The target is a LacI family DNA-binding transcriptional regulator from Micrococcaceae.

Target sequence: MVKRRTSLTDVARAAGVGLATASRALTGSAEVGAATRARILETAAELGYRPSSTAQALRTGRTRLIELVVTGRLSQPVVTGLFEACEDRGFHLLLTRQSAPGEGMVARPVVDGRILLDPAPGQEEHPSEEPCAVLRTGGLDEAGLAATARSMADTLIDRVEGVRV

Starting minibinder sequence: RKEAKKELRKLVKGFKKLAKERIKESGGKDAKIKIKLPKSDDGKKFVFTLIIEPKDGNFSYEESMAPILSGDNYRVLFSRFRR

The predicted pose of the binder on its target:
Amino acid sequence: MVKRRTSLTDVARAAGVGLATASRALTGSAEVGAATRARILETAAELGYRPSSTAQALRTGRTRLIELVVTGRLSQPVVTGLFEACEDRGFHLLLTRQSAPGEGMVARPVVDGRILLDPAPGQEEHPSEEPCAVLRTGGLDEAGLAATARSMADTLIDRVEGVRV
Amino acid sequence: RKEAKKELRKLVKGFKKLAKERIKESGGKDAKIKIKLPKSDDGKKFVFTLIIEPKDGNFSYEESMAPILSGDNYRVLFSRFRR
């Protein structure tokens, strides 16, 4: 039988740690020391290990996705600012364009948090349980938009990580 | 659907610029970033391919993003430039 890809067990064995420790290191748990985490990440890279986002969600209950929901005009500075904040914090940005929050697409993604960009009156809430914030772009120039988006993403991610338990 | 692809094209071009600036600013001059865009007039498939070639690596990282499109609606994942 041809092996399809390196498993987490393979990484743990090669790095000389238990499976739980390898899992915690790869999911960003604070319980793993920096030197141990670095060793495990290097081992994973050497072996070509690529955990799926779905497998991570099942182990930690978090996808590390922040969704930006756009129902009106798209703002490039907002997207850029959010992406930078997400990248710095180890999160991914999922951009969704739809007619109203929570509508449109057949499958609803599992995300850790959401930002609604300039929602219409009466659309300031998303129907799901994840932390959700509203970003308003009025009165800001390009630099102000990027900075505001970055600050909001940082605050949202703090809430997401604070609800981790 | 044609408007969604037009919007995504513009957005992806903005990310190409950001990726170049980010690598330069963070001292990542030892890593090359290549961003492949399909010809804009193809109209049938839109794939954003990020290629990161570590200076000392024997491999290249390649990730393609294919937006999910439904009428004027879409969903697209923007992953980190590294890993």

All structures and binding outcomes here are computed, not measured.

## Step 1: F78Y

Binder F78, on strand 4, rests against target F83 and L95 and makes a backbone hydrogen bond with L93. With tyrosine here, predicted binding is sharply reduced, and the complex cannot be modelled reliably. The added hydroxyl probably fits poorly among these nonpolar side chains. The starting design remains the incumbent, the best so far.

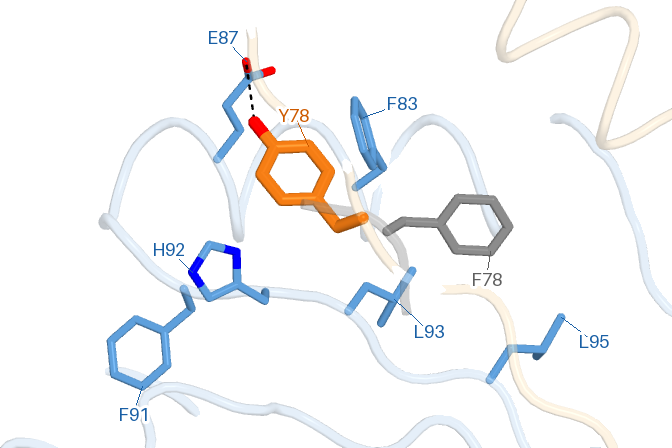
F78Y near target F83, L93 and L95, with the old side chain gray, the new one orange and target residues blue. Each close-up shows one of several predicted models, with close polar atoms joined by dashes; some don't hold up in repeat predictions, and the text doesn't count them.

## Step 2: L77D

The neighboring binder residue, L77, touches target L94. Aspartate is strongly disfavored by the calculation and is dropped. No dependable pose emerges, plausibly because burying a charge against leucine is costly and aspartate is a poor strand former.

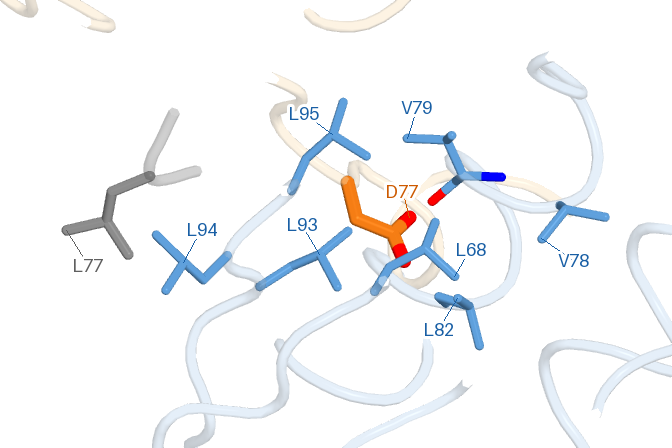
L77D, with the variant laid onto the earlier pose, near target L93, L94 and L95.

## Step 3: E63F

Binder E63, on strand 3, has no lasting contact with the target. Predicted binding is improved, and this variant becomes the incumbent. The new ring meets target F83, while binder F78 gains target V79 and binder L77 gains target L41. Better nonpolar coverage seems to outweigh the loss of salt bridges to target E67 and E87.

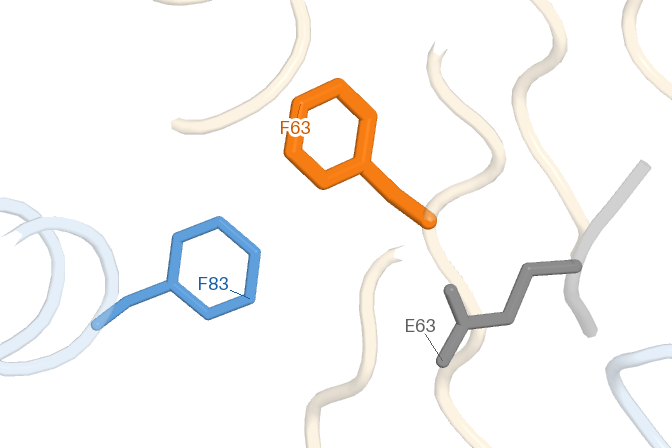
E63F beside target F83, with the old binder laid onto the new pose.

## Step 4: D72E

Binder D72, in a loop, hydrogen-bonds through its backbone to target S99. Predicted binding is essentially unchanged, so the incumbent stays. Glutamate only grazes target R97 and S99, suggesting that the original bond matters little.

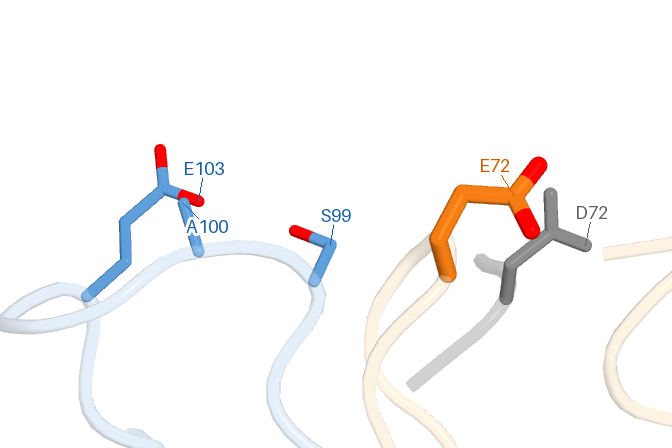
D72E near target S99, A100 and E103.

## Step 5: F81R

In the incumbent, binder F81 on strand 4 lies against target A34 and R37. The predicted effect is neutral, and arginine is not kept. It merely brushes target A30, so the ring's contacts appear dispensable, or are offset by a new hydrogen bond from binder N73 to target S99.

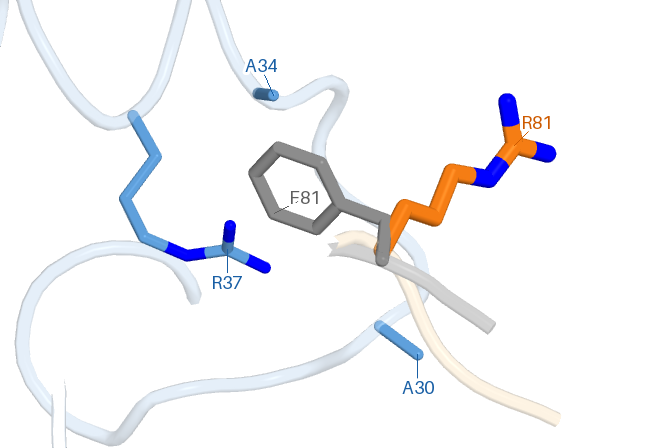
F81R near target A30, A34 and R37.

## Step 6: K45R, V47I, Y74W

In a binder loop, K45 sits near the like-charged target R39, and V47 skims target A35. Binder Y74, on strand 4, contacts target L95 and R97 and pairs with the R97 backbone. The combination is expected to hurt and is set aside.

R45 forms salt bridges with target E42 and E46, I47 meets target R39, and W74 adds target L74 to the old contacts. These apparent gains do not explain the decline.

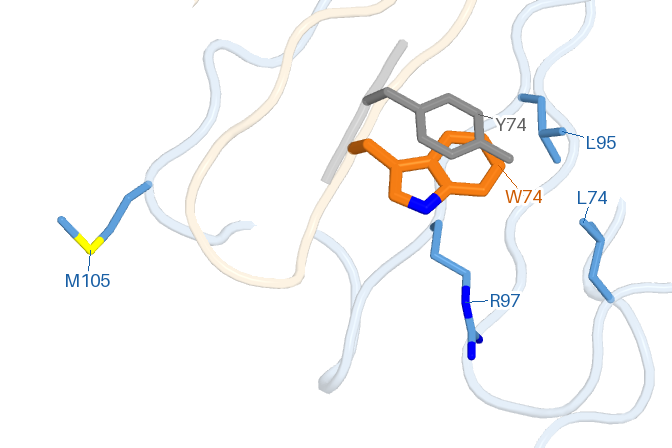
Y74W near target L74, L95, R97 and M105.

## Step 7: E7W, F15Y, F63Y

On binder helix 1, E7 touches target L74 and forms a salt bridge with R97, while F15 covers target V79, T80 and F83. Binder F63 also meets target F83. The predicted effect is strongly negative, with no trustworthy pose, and the incumbent stands. Removing the salt bridge or bringing hydroxyls to a nonpolar patch could each be responsible.

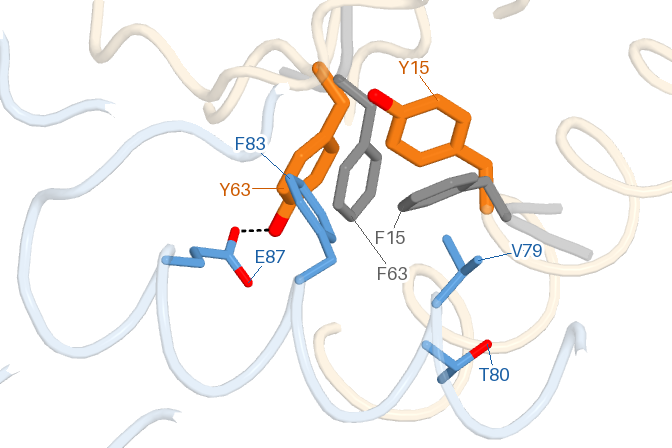
F15Y and F63Y near target V79, T80, F83 and E87.

## Step 8: S64Q

Binder S64, on strand 3, sits against target A34. Glutamine leaves predicted binding about where it was and is not adopted. It makes only glancing contact with target A34 and A35, so its extra length seems to offer nothing.

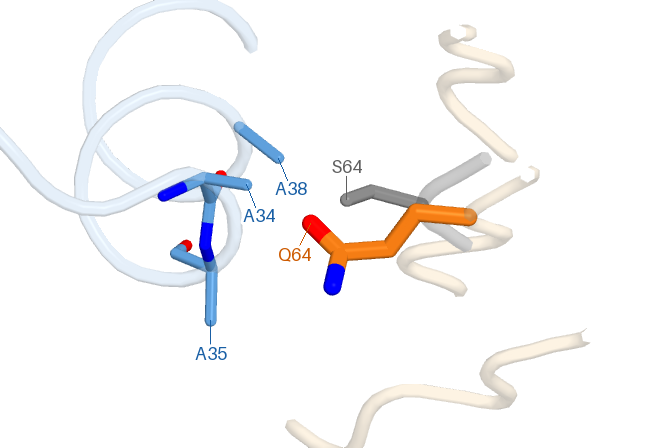
S64Q near target A34, A35 and A38.

## Step 9: K10M, E62Y, F81M

Binder K10, on helix 1, scarcely reaches target Q76, and binder E62, on strand 3, scarcely reaches target A34. Binder F81 contacts target A34 and R37. Predicted binding is greatly improved, and all three mutations enter the incumbent.

M10 lies against target L74 and Q76, Y62 covers target A34 and A35, and M81 adds target A38 and H92 to the former contacts. Binder R22 also bridges to target E87 and D88 in place of E84. Trading marginal charges for nonpolar surface probably helps, as may methionine's flexibility, but no single mutation can be credited.

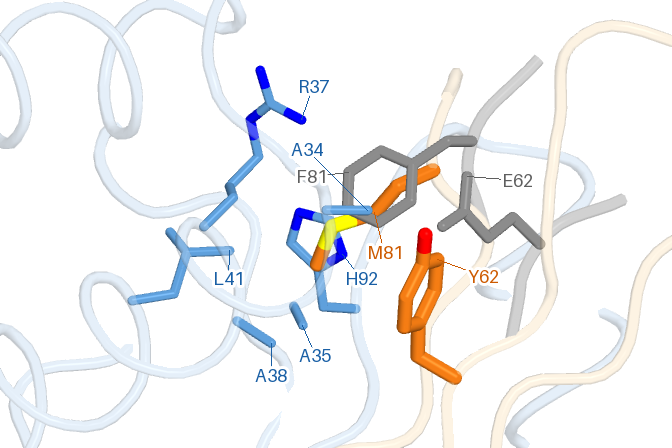
F81M and E62Y near target A34, A35, R37, A38 and H92.

## Step 10: A66H, L77T, M81F

Binder A66, on strand 3, just reaches target E42. Binder L77 contacts target A38 and L94, and binder M81 spans target A34, R37, A38 and H92. The calculation strongly disfavors this set, and it is discarded.

H66 remains marginal, T77 only brushes its neighbors, and F81 keeps just target R37. Thinner nonpolar packing along strand 4 is a likely cause.

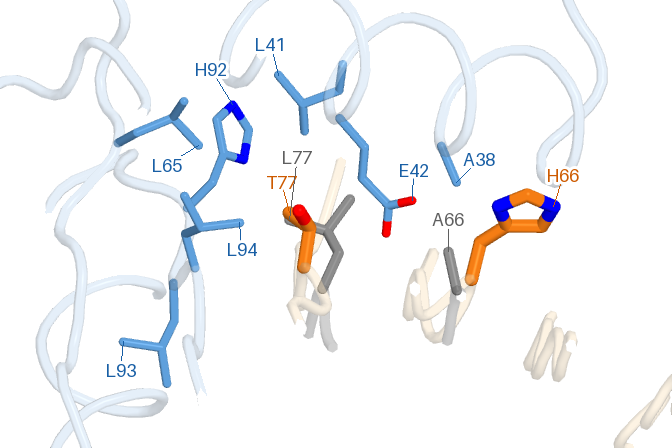
L77T and A66H near target A38, E42, H92 and L94.

## Step 11: A66H, L77T, F78I

The same mutations at binder A66 and L77 now accompany one at F78, whose ring contacts target V79, F83, L93 and L95. Predicted binding is again much reduced, leaving the incumbent in place.

I78 retains the backbone bond to target L93 but packs only against F83, while H66 and T77 make faint contacts. The shared L77T is a suspect, given step 2, though it is never tested alone.

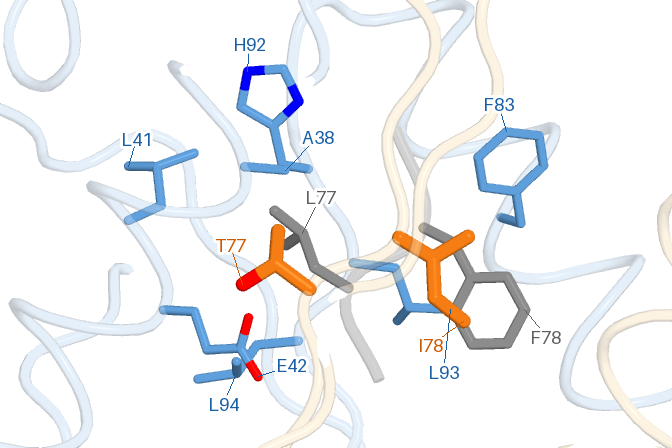
L77T and F78I near target A38, F83, L93 and L94.

## Step 12: M10F, R22F, S79E

Binder M10 touches target L74 and Q76. Binder R22, on helix 1, lies against target E84 and bridges to E87 and D88. Binder S79, on strand 4, hydrogen-bonds to target H92. The predicted effect is negative and large, so none is kept.

The pose shifts, F10 retains only target Q76, and F22 loses steady contact. E79 finds a salt bridge with target R37, which seemingly cannot offset the lost polar interactions.

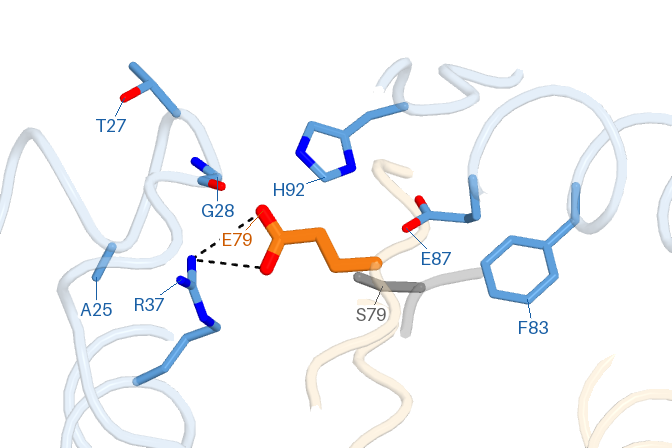
S79E near target R37, E87 and H92.

## Step 13: F15I

In the current incumbent, binder F15 only grazes target F83. Isoleucine is expected to hurt and is passed over. It makes slight contact with target Q76 instead. The contacts explain little, but the ring may support the binder's own core, and a β-branched residue suits a helix less well.

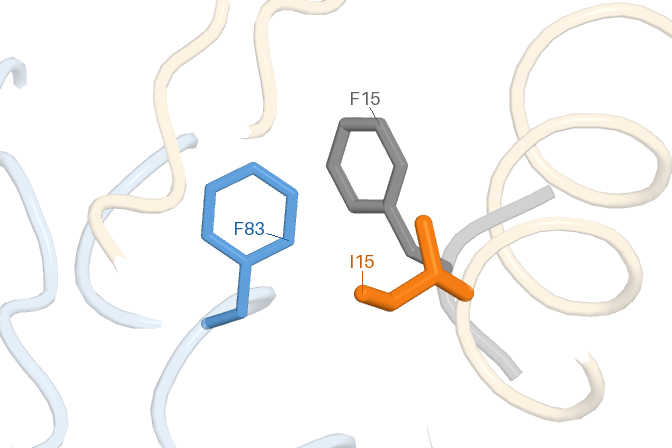
F15I near target F83.

## Step 14: A66L

Binder A66 has just its marginal contact with target E42. Predicted binding is effectively unchanged, and alanine stays. Leucine does settle against target E42, but a charged partner probably offers little hydrophobic reward.

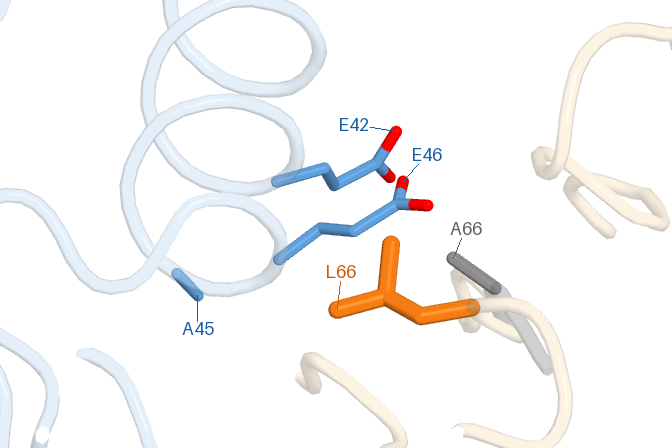
A66L near target E42, A45 and E46.

## Step 15: V76P

Binder V76, on strand 4, makes a backbone hydrogen bond with target L95. Proline is heavily disfavored by the calculation and is not carried forward. No reliable pose is found. Proline lacks an amide hydrogen and constrains the backbone, so it likely disrupts the pairing between binder and target strands.

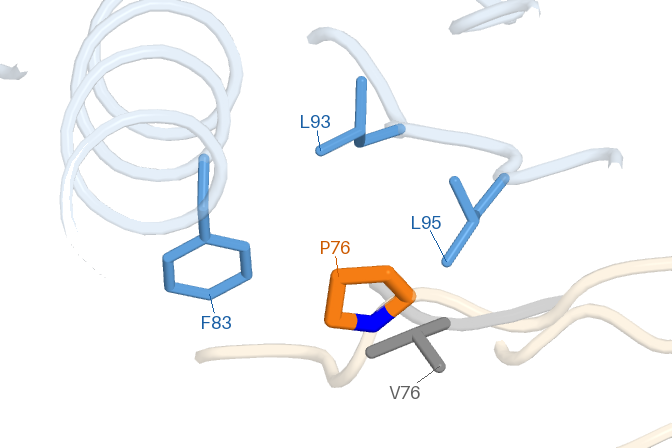
V76P near target F83, L93 and L95.

## Step 16: R22L, K44R, F78A

Binder R22 bridges to target E87 and D88, binder K44 sits in a loop without steady target contact, and binder F78 covers target V79, F83, L93 and L95. Predicted binding is greatly reduced, and the incumbent holds.

The pose moves, and neither L22 nor R44 engages the target. A78 keeps its backbone bond but packs only against target F83. Lost salt bridges and an underfilled hydrophobic patch may both contribute.

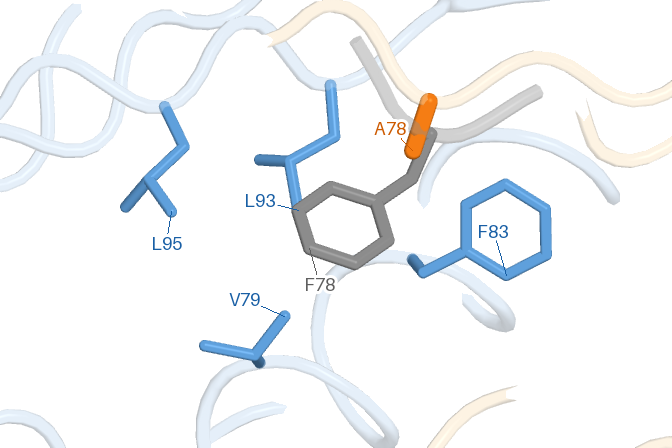
F78A near target V79, F83, L93 and L95.

## Step 17: K45L

Binder K45 now has no persistent target contact. Leucine is expected to hurt considerably and is not retained. It makes no steady contact either, yet the pose shifts and binder R22 loses its bridge to target E87. Direct contacts do not account for this; an effect on the loop's shape is possible.

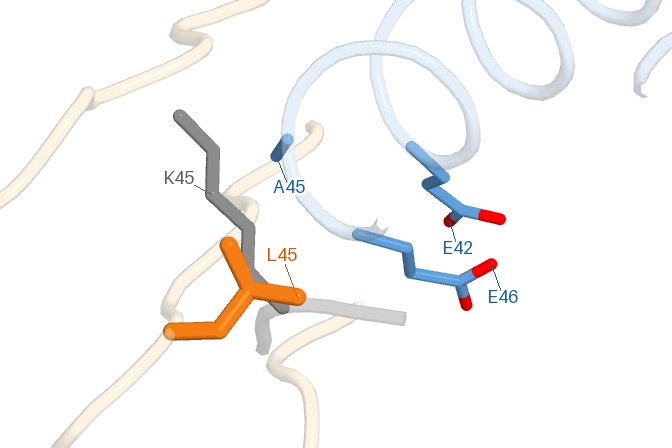
K45L near target E42, A45 and E46.

## The final design

The best design is the incumbent from step 9, carrying K10M, E62Y, E63F and F81M. Its interface is modelled with confidence, and its predicted binding is much improved over the start.

Final sequence: RKEAKKELRMLVKGFKKLAKERIKESGGKDAKIKIKLPKSDDGKKFVFTLIIEPKDGNFSYYFSMAPILSGDNYRVLFSRMRR

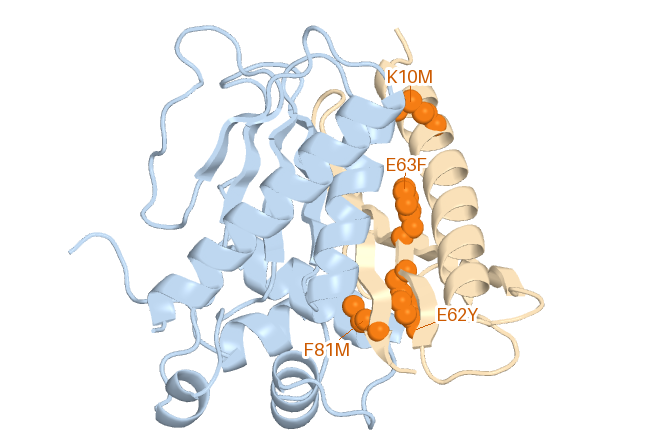
The final complex, with the target pale blue, the binder pale orange and side chains that differ from the start as orange spheres.

## What the predictions favor

The calculations favor a binder strand paired with the target's own, with backbone bonds from binder Y74, V76 and F78 to target R97, L95 and L93. This strand does best with leucine at 77, against target A38 and L94, and phenylalanine at 78, against target V79, F83, L93 and L95.

Around it, nonpolar and aromatic side chains are preferred. Binder L11, L18 and Y61 help cover the patch around target V79 and F83. Phenylalanine beats glutamate at binder 63, although its direct contact fades in the final model. Binder M10, Y62 and M81 are favored as a group, extending coverage to target L74 and the helix around A34. At the rim, the best model pairs binder E7 with target R97, binder R22 with target E87 and D88, and binder R75 with target E46.

The predictions argue against proline at binder 76, aspartate at 77, tyrosine at 78 and, less directly, smaller side chains at 77 and 78 or loss of R22. Binder F15 and K45 are worth keeping despite little direct contact, while the substitutions tested alone at 64, 66 and 72 make little predicted difference.